# A minibinder against a Clostridium ATP-cone domain

The starting design is a helical minibinder of 87 residues that lies against an ATP-cone domain-containing protein from Clostridium.

Starting design: NEEEEVVEGAAFNFSKEELDKIMQMLLNMAEDVVNGADAKRLSKATKIEILKMLVLVAEFVVEIGGVRSEKAEKRLERIKAIYAKAQ

Target: MNIIKKTGRIEEFQTSKIRQSLLSASQEATEPLSDAELKLIEKEINNILSKLNKTETSSYEVFAICLNVLKELGFKAICKSYLEGSISF

Predicted starting complex, target first:
């Protein structure tokens, strides 16, 4: 699956970048995710992505999916940090 | 005992400035989906899906922001208008 970046550039989508973004947001919220919590969040994100049945996604779509999963699983402080960290983009 | 999925409201009040900035970011994303550099690469169906999710996120942000902002509400309405027009 490829990802379309905000610049219009197309890259191979790397799910490891989702993990990095989640860890950064949890550290800023001062609420570190346990390994089990991180795996749960990643599993739900990957499940949604697989159901899209598409060869391409965009950074906006990935952002929205990540935030929706964080919200649905109840990680609201991390949602805030994830949103705040995204402002500069 | 709370299953630790707790803190739901504890640190969630945005300042008015934070709320306004987040809503501007979401509006910019919605505009980019329709008119941005990558807009030509996205199918109409994908644009509509992304815009729907952005509306849901924007409504969530306003709901939980804990502060009233006329700017944020206008930006939410603008995001909704972009979604409606794309359909």
């Amino acid at each position: 699956m490829n990802i379309i970046k905000k610049t219009g550039r197309i890259e191979e989508f790397q799910t490891s970048k989702i993990r990095q973004s989640l860890l950064s947001a949890s550290q800023e919220a001062t609420e570190p995710l346990s390994d089990a919590e991180l795996k749960l969040i990643e599993k739900e994100i990957n499940n949604i992505l697989s159901k899209l049945n598409k060869t391409e996604t965009s950074s906006y779509e990935v952002f929205a999916i990540c935030l929706n999963v964080l919200k649905e699983l109840g990680f609201k402080a991390i949602c805030k940090s994830y949103l705040e960290g995204s402002i500069s983009f | 005992n709370e299953e630790e999925e707790v803190v739901e409201g504890a640190a969630f009040n945005f300042s008015k400035e934070e709320l306004d900035k987040i809503m501007q970011m979401l509006l910019n994303m919605a505009e980019d989906v329709v008119n941005g550099a990558d807009a030509k690469r996205l199918s109409k169906a994908t644009k509509i899906e992304i815009l729907k999710m952005l509306v849901l996120v924007a409504e969530f942000v306003v709901e939980i922001g804990g502060v009233r902002s006329e700017k944020a509400e206008k930006r939410l309405e603008r995001i909704k208008a972009i979604y409606a027009k794309a359909q």

Every structure and every effect on binding described here comes from computation, not experiment.

The binder's helix 2 runs along target Y60, F63, L83 and I87, while its helix 4 follows the target helix from E61 to K71 and reaches C79 and L83. At one end, binder loop residues F12 and F14 lean on target K80. At the other, binder helix 3 meets target strand residues I4 and I10.

## The two ends of the interface

Does predicted binding go up, down or stay flat with the binder substitutions F14->Q and M29->Y? Down. F14 ordinarily rests on target K80, and M29 on target Y60 and F63. The mutant cannot be placed reliably on the target, so its contacts explain nothing, and either substitution could be responsible.

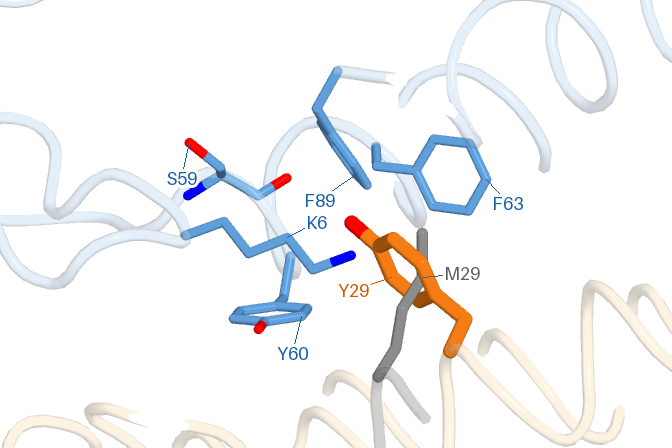
M29->Y near target Y60 and F63, with the old side chain gray, the new one orange and target residues blue. In every panel, a dashed line is a polar contact in that particular model; the discussion ignores those that don't recur across predictions.

Can the R41->Y mutant out-bind the starting design? No, it is predicted to tie. Arginine lies against target I4 and I10, whereas tyrosine lies against I4 and G8. Either side chain seems able to cover this strand surface, and R41 stays.

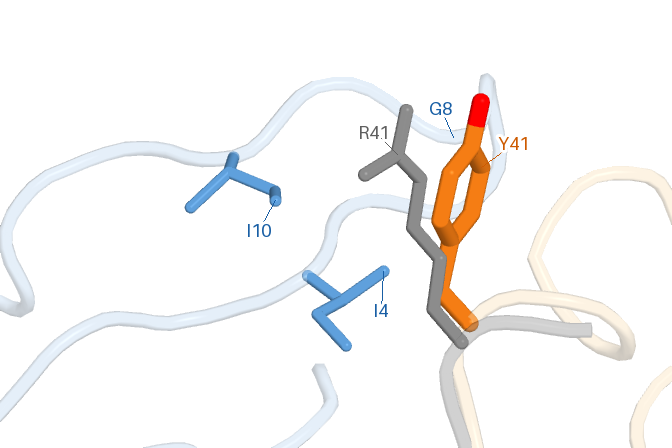
R41->Y beside target I4, G8 and I10.

Might V61->R make this a weaker binder? Yes, a far weaker one in the prediction. Valine touches target L83, and with arginine there is no dependable bound arrangement. A long, charged side chain probably suits this small nonpolar site poorly.

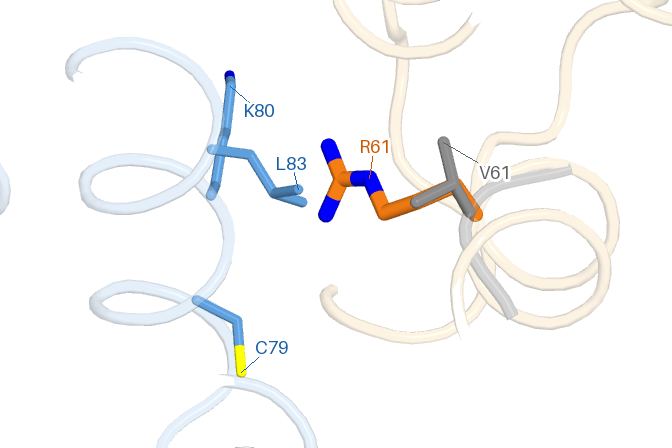
V61->R, overlaid on the earlier design's pose, near target C79, K80 and L83.

If A37->N were made, would binding suffer? No, it is expected to hold steady. Alanine only grazes target T7 and G8, and asparagine finds no lasting partner, so little seems to be at stake. Alanine remains.

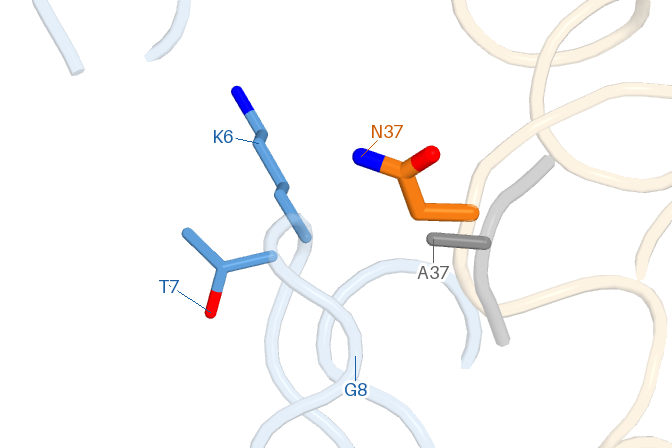
A37->N near target K6, T7 and G8.

What consequence do F12->H and T46->I have together? Predicted binding becomes weaker. F12 lies across target K76, A77 and K80, while T46 hardly reaches target K54. Giving up the phenyl ring is a plausible cause, but the mutant's placement is uncertain and neither substitution is tested alone.

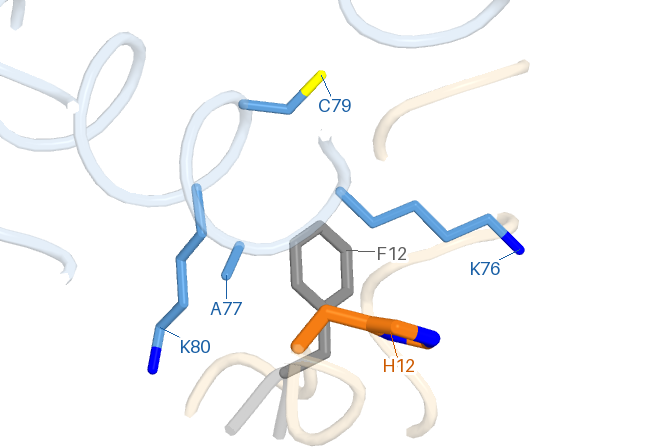
F12->H beside target K76, A77, C79 and K80.

## Around target Y60 and L83

Up, down or flat: where does I50->T take predicted binding? Up. In helix 4, isoleucine contacts target E61, whereas threonine contacts both Y60 and E61. Binder L42 also gains target S58, although the contacts of binder M25 with target F63 and binder D38 with target I4 fade. A smaller, hydroxyl-bearing side chain may be a better neighbour for the charged glutamate. This mutant becomes the best design so far.

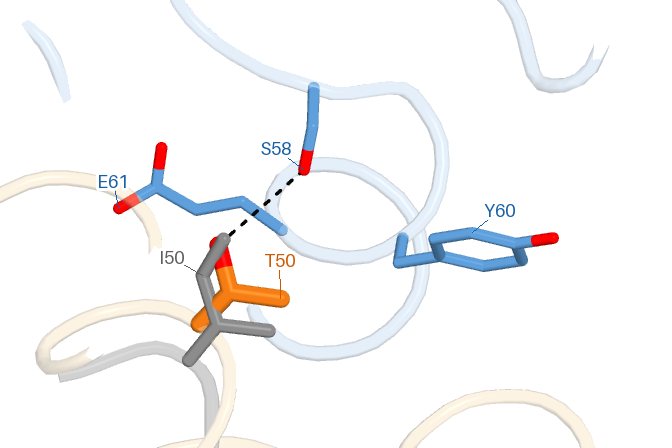
I50->T among target S58, Y60 and E61.

Can the F12->W mutant out-bind the best design so far? No, the computed result is a tie. Both rings touch target C79, K80 and L83. Tryptophan adds a hydrogen bond to the backbone of target K76, but binder F60 loses target C79, perhaps cancelling the benefit. F12 is retained.

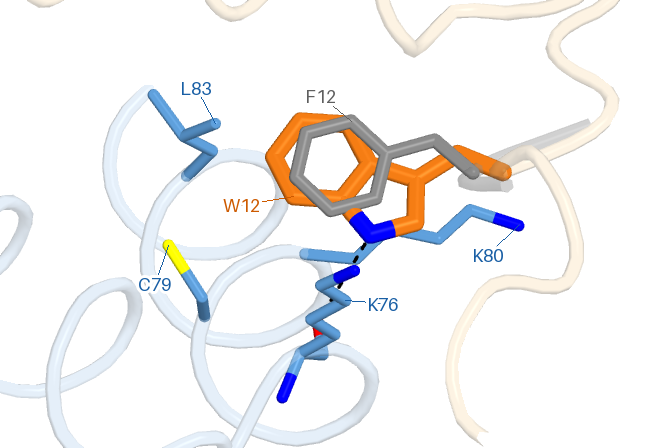
F12->W against target K76, C79, K80 and L83.

Would you expect D38->M to weaken the binder? It is predicted to be much stronger, in fact. From helix 3, aspartate only brushes the target, while methionine settles against I4, K5, K6 and Y60. Binder S43 and T46 also gain hydrogen bonds to target E56, though binder V33 and L42 lose contacts. The flexible, nonpolar chain probably fills a space where a carboxylate is costly to bury. M38 is carried forward with T50.

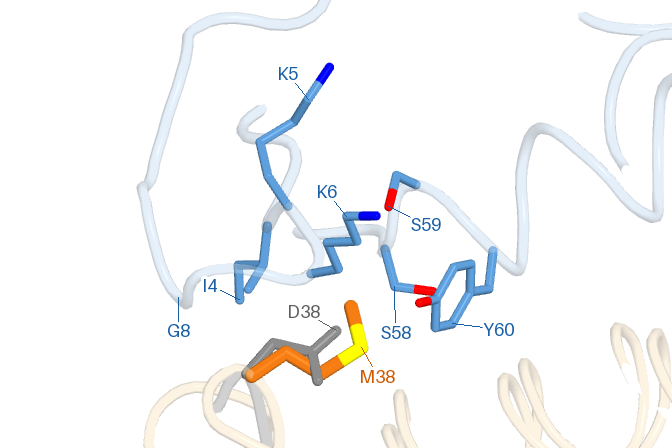
D38->M among target I4, K5, K6 and Y60.

Would binding suffer with L42->M? No, in the model it holds steady. This loop position touches target I4 with either side chain, suggesting that the two similarly sized hydrophobic residues do the same job. Leucine stays.

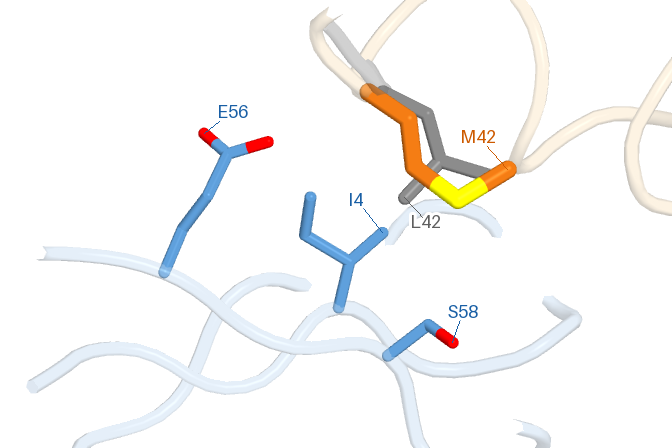
L42->M near target I4, E56 and S58.

What does I22->V do to binding? Essentially nothing, by the prediction. Isoleucine in helix 2 reaches target L83 and I87, and the shorter valine reaches only I87. That contact with L83 appears dispensable, but the substitution is not adopted.

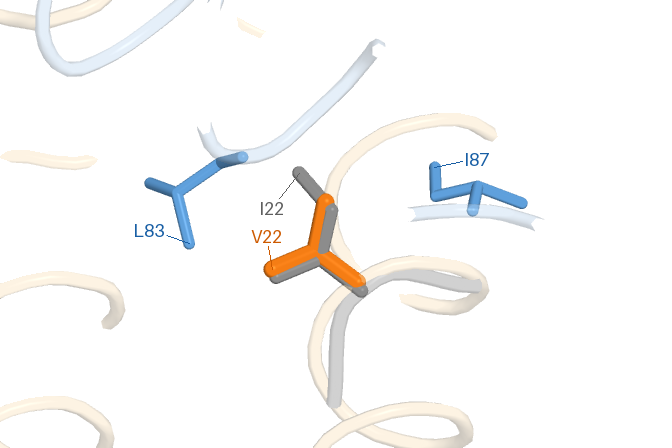
I22->V beside target L83 and I87.

## Helix 4 and its neighbours

Does modelled binding rise, fall or stay level with L54->F? It falls steeply. Leucine scarcely meets target Y60 and A64, while phenylalanine presses on both and on F63. Meanwhile binder M38 loses target I4, and binder S43 and T46 lose their hydrogen bonds to target E56. The ring may act as a wedge, adding local contact at the expense of the fit elsewhere.

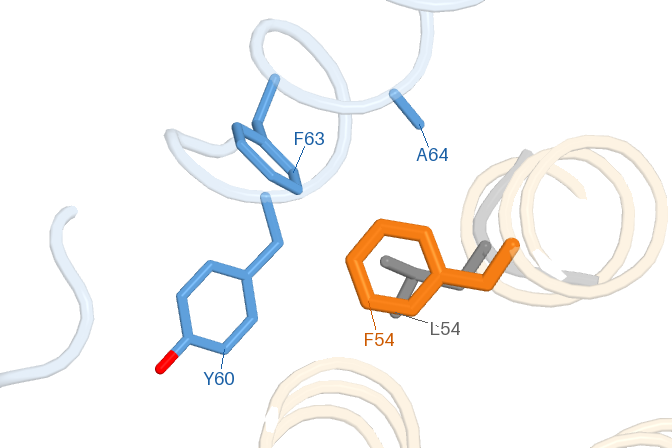
L54->F facing target Y60, F63 and A64.

Can a mutant with T46->K and V61->F beat the best design so far? No, it is predicted to fall far short. Lysine trades the hydrogen bond with target E56 for a salt bridge to E61. Phenylalanine extends beyond target L83 to C79 and K80, while binder F12 loses its packing on C79 and L83 and its backbone hydrogen bond to K80. The two rings may compete for space, though either substitution could account for the drop.

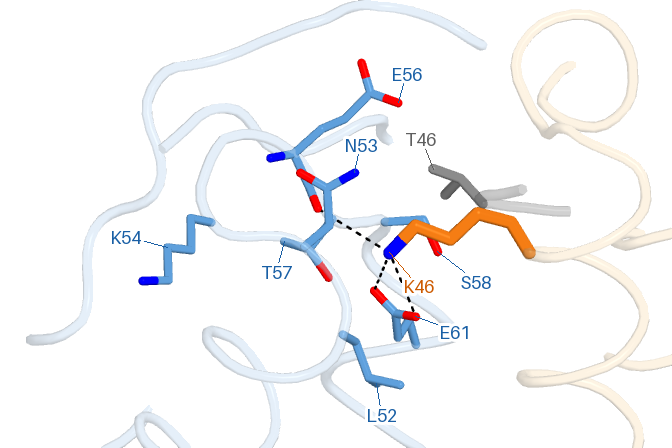
T46->K near target N53, E56, T57 and E61.

Is the binder any weaker with T50->S? Not weaker, just equivalent in the model. By this stage T50 hydrogen-bonds to target S58, and serine preserves that bond while giving up contact with Y60 and E61. The hydroxyl therefore seems more important than the methyl group. Threonine is kept.

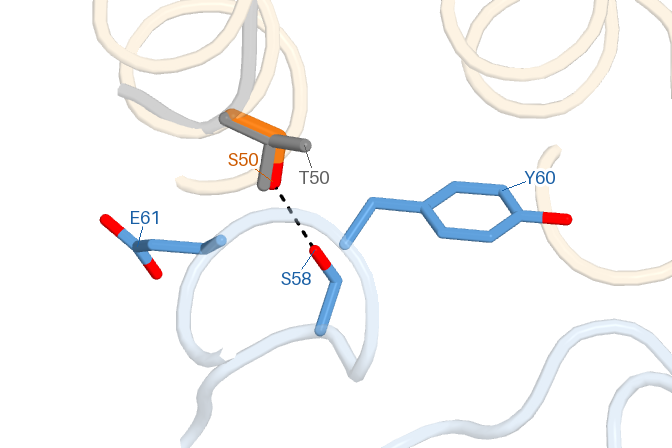
T50->S beside target S58, Y60 and E61.

If A39->F and R41->N were made in helix 3, would binding suffer? Yes, predicted binding would suffer badly. Unlike alanine, phenylalanine reaches target I4 and Y60, but asparagine gives up arginine's contacts with I4, G8 and I10. Binder M38 also loses target I4 and K5. The ring may crowd the methionine, the shorter residue may uncover the strands, or both.

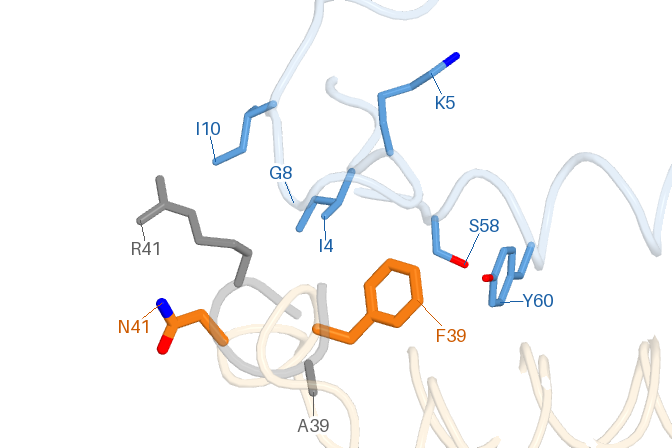
A39->F and R41->N near target I4, K5, G8, I10 and Y60.

What follows from pairing E18->K with E49->S? Computed binding becomes stronger. Each original glutamate sits near a like charge, binder E18 by target E84 and binder E49 by target E61. Lysine now rests against E84 and I87, and serine hydrogen-bonds to E61 while still touching target L52. Hydrogen bonds also appear between binder T46 and target N53, and between the backbone of binder M53 and target N68. Relief of repulsion is a likely reason, although the two effects cannot be separated. Both substitutions are carried forward.

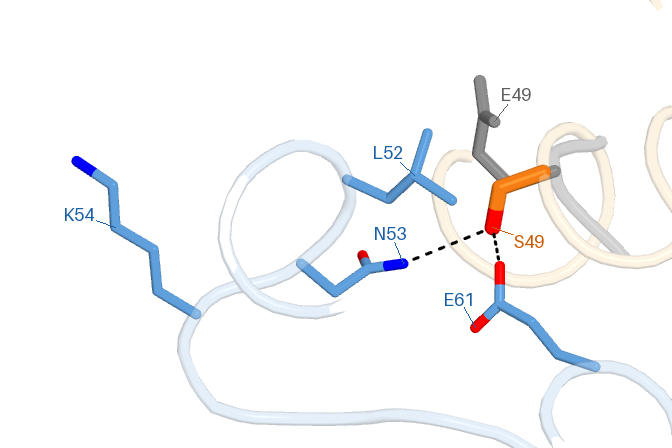
E49->S near target L52, N53, K54 and E61.

## Along the target's loops and strands

Is predicted binding up, down or flat after A37->P? Flat. Alanine now touches target T7, and proline does the same. As with asparagine earlier, this edge position appears tolerant, and alanine stays.

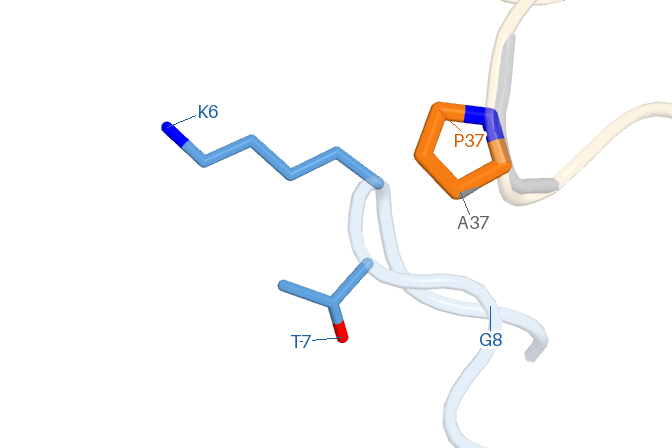
A37->P beside target K6, T7 and G8.

Can A45->L lift the binder above the best design so far? No, the two are expected to tie. Alanine just skims target N53, while leucine reaches K54. Binder M53 gains target A64, but the hydrogen bonds to target N53 and N68 disappear, possibly offsetting the added packing. Leucine is not adopted.

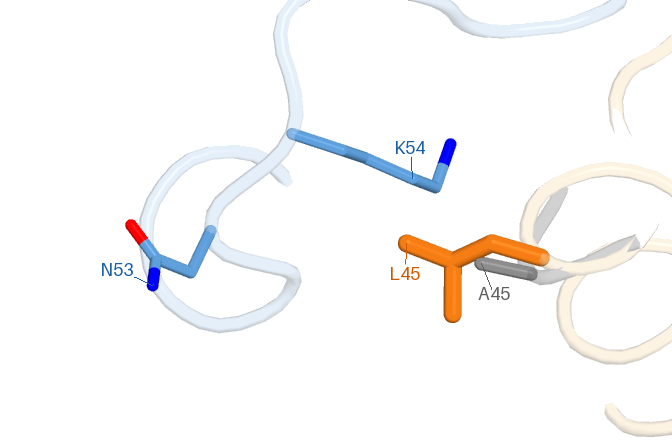
A45->L next to target N53 and K54.

Might L26->I together with L42->F make a weaker binder? Yes, weaker according to the prediction. Position 26 loses its faint contact with target F63, while phenylalanine keeps target I4 and adds S58. Other contacts form too, but the hydrogen bonds to target N53 and N68 are lost. Since A45->L loses the same bonds without penalty, the contacts do not clearly explain the decline.

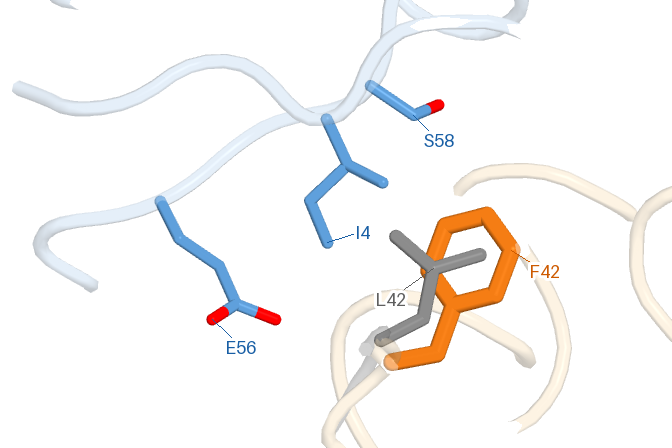
L42->F near target I4, E56 and S58.

## What this target wants from a binder

The best design overall carries E18->K, D38->M, E49->S and I50->T, and is predicted to bind far better than the start.

Final design: NEEEEVVEGAAFNFSKEKLDKIMQMLLNMAEDVVNGAMAKRLSKATKISTLKMLVLVAEFVVEIGGVRSEKAEKRLERIKAIYAKAQ

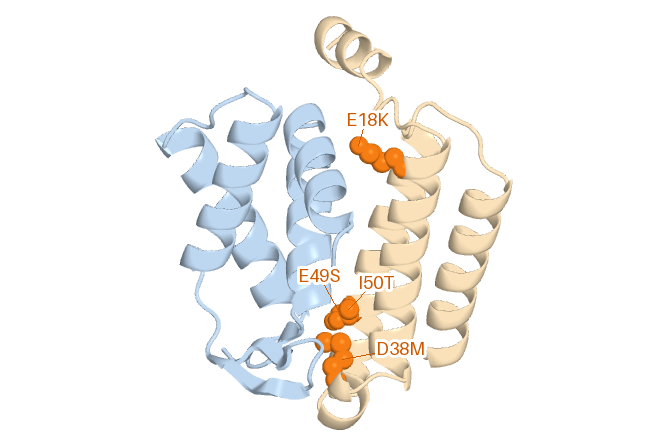
The final complex, with the target pale blue, the binder pale orange and side chains that differ from the start as orange spheres.

The predictions favor a broad, mostly nonpolar face. Binder F12 and F14 cover the region around target K80, while I22, M25 and M29 line target Y60, F63, L83 and I87. Binder M53, V57, F60 and V61 follow the target's helices. The clearest single gain comes from methionine at binder position 38, between target I4 and Y60.

Near target E56, S58 and E61, the predictions favor small hydroxyl-bearing side chains, as at binder positions 43, 46, 49 and 50. They also prefer a design without the pair of glutamates facing target E61 and E84. Binder positions 37 and 45 appear to allow some freedom.

They disfavor arginine at binder position 61 and phenylalanine at 54. Phenylalanine at 39, 42 or 61 also calls for caution, though each is seen only alongside another substitution. On this target, added bulk seems useful only when the neighbouring side chains can keep their main contacts.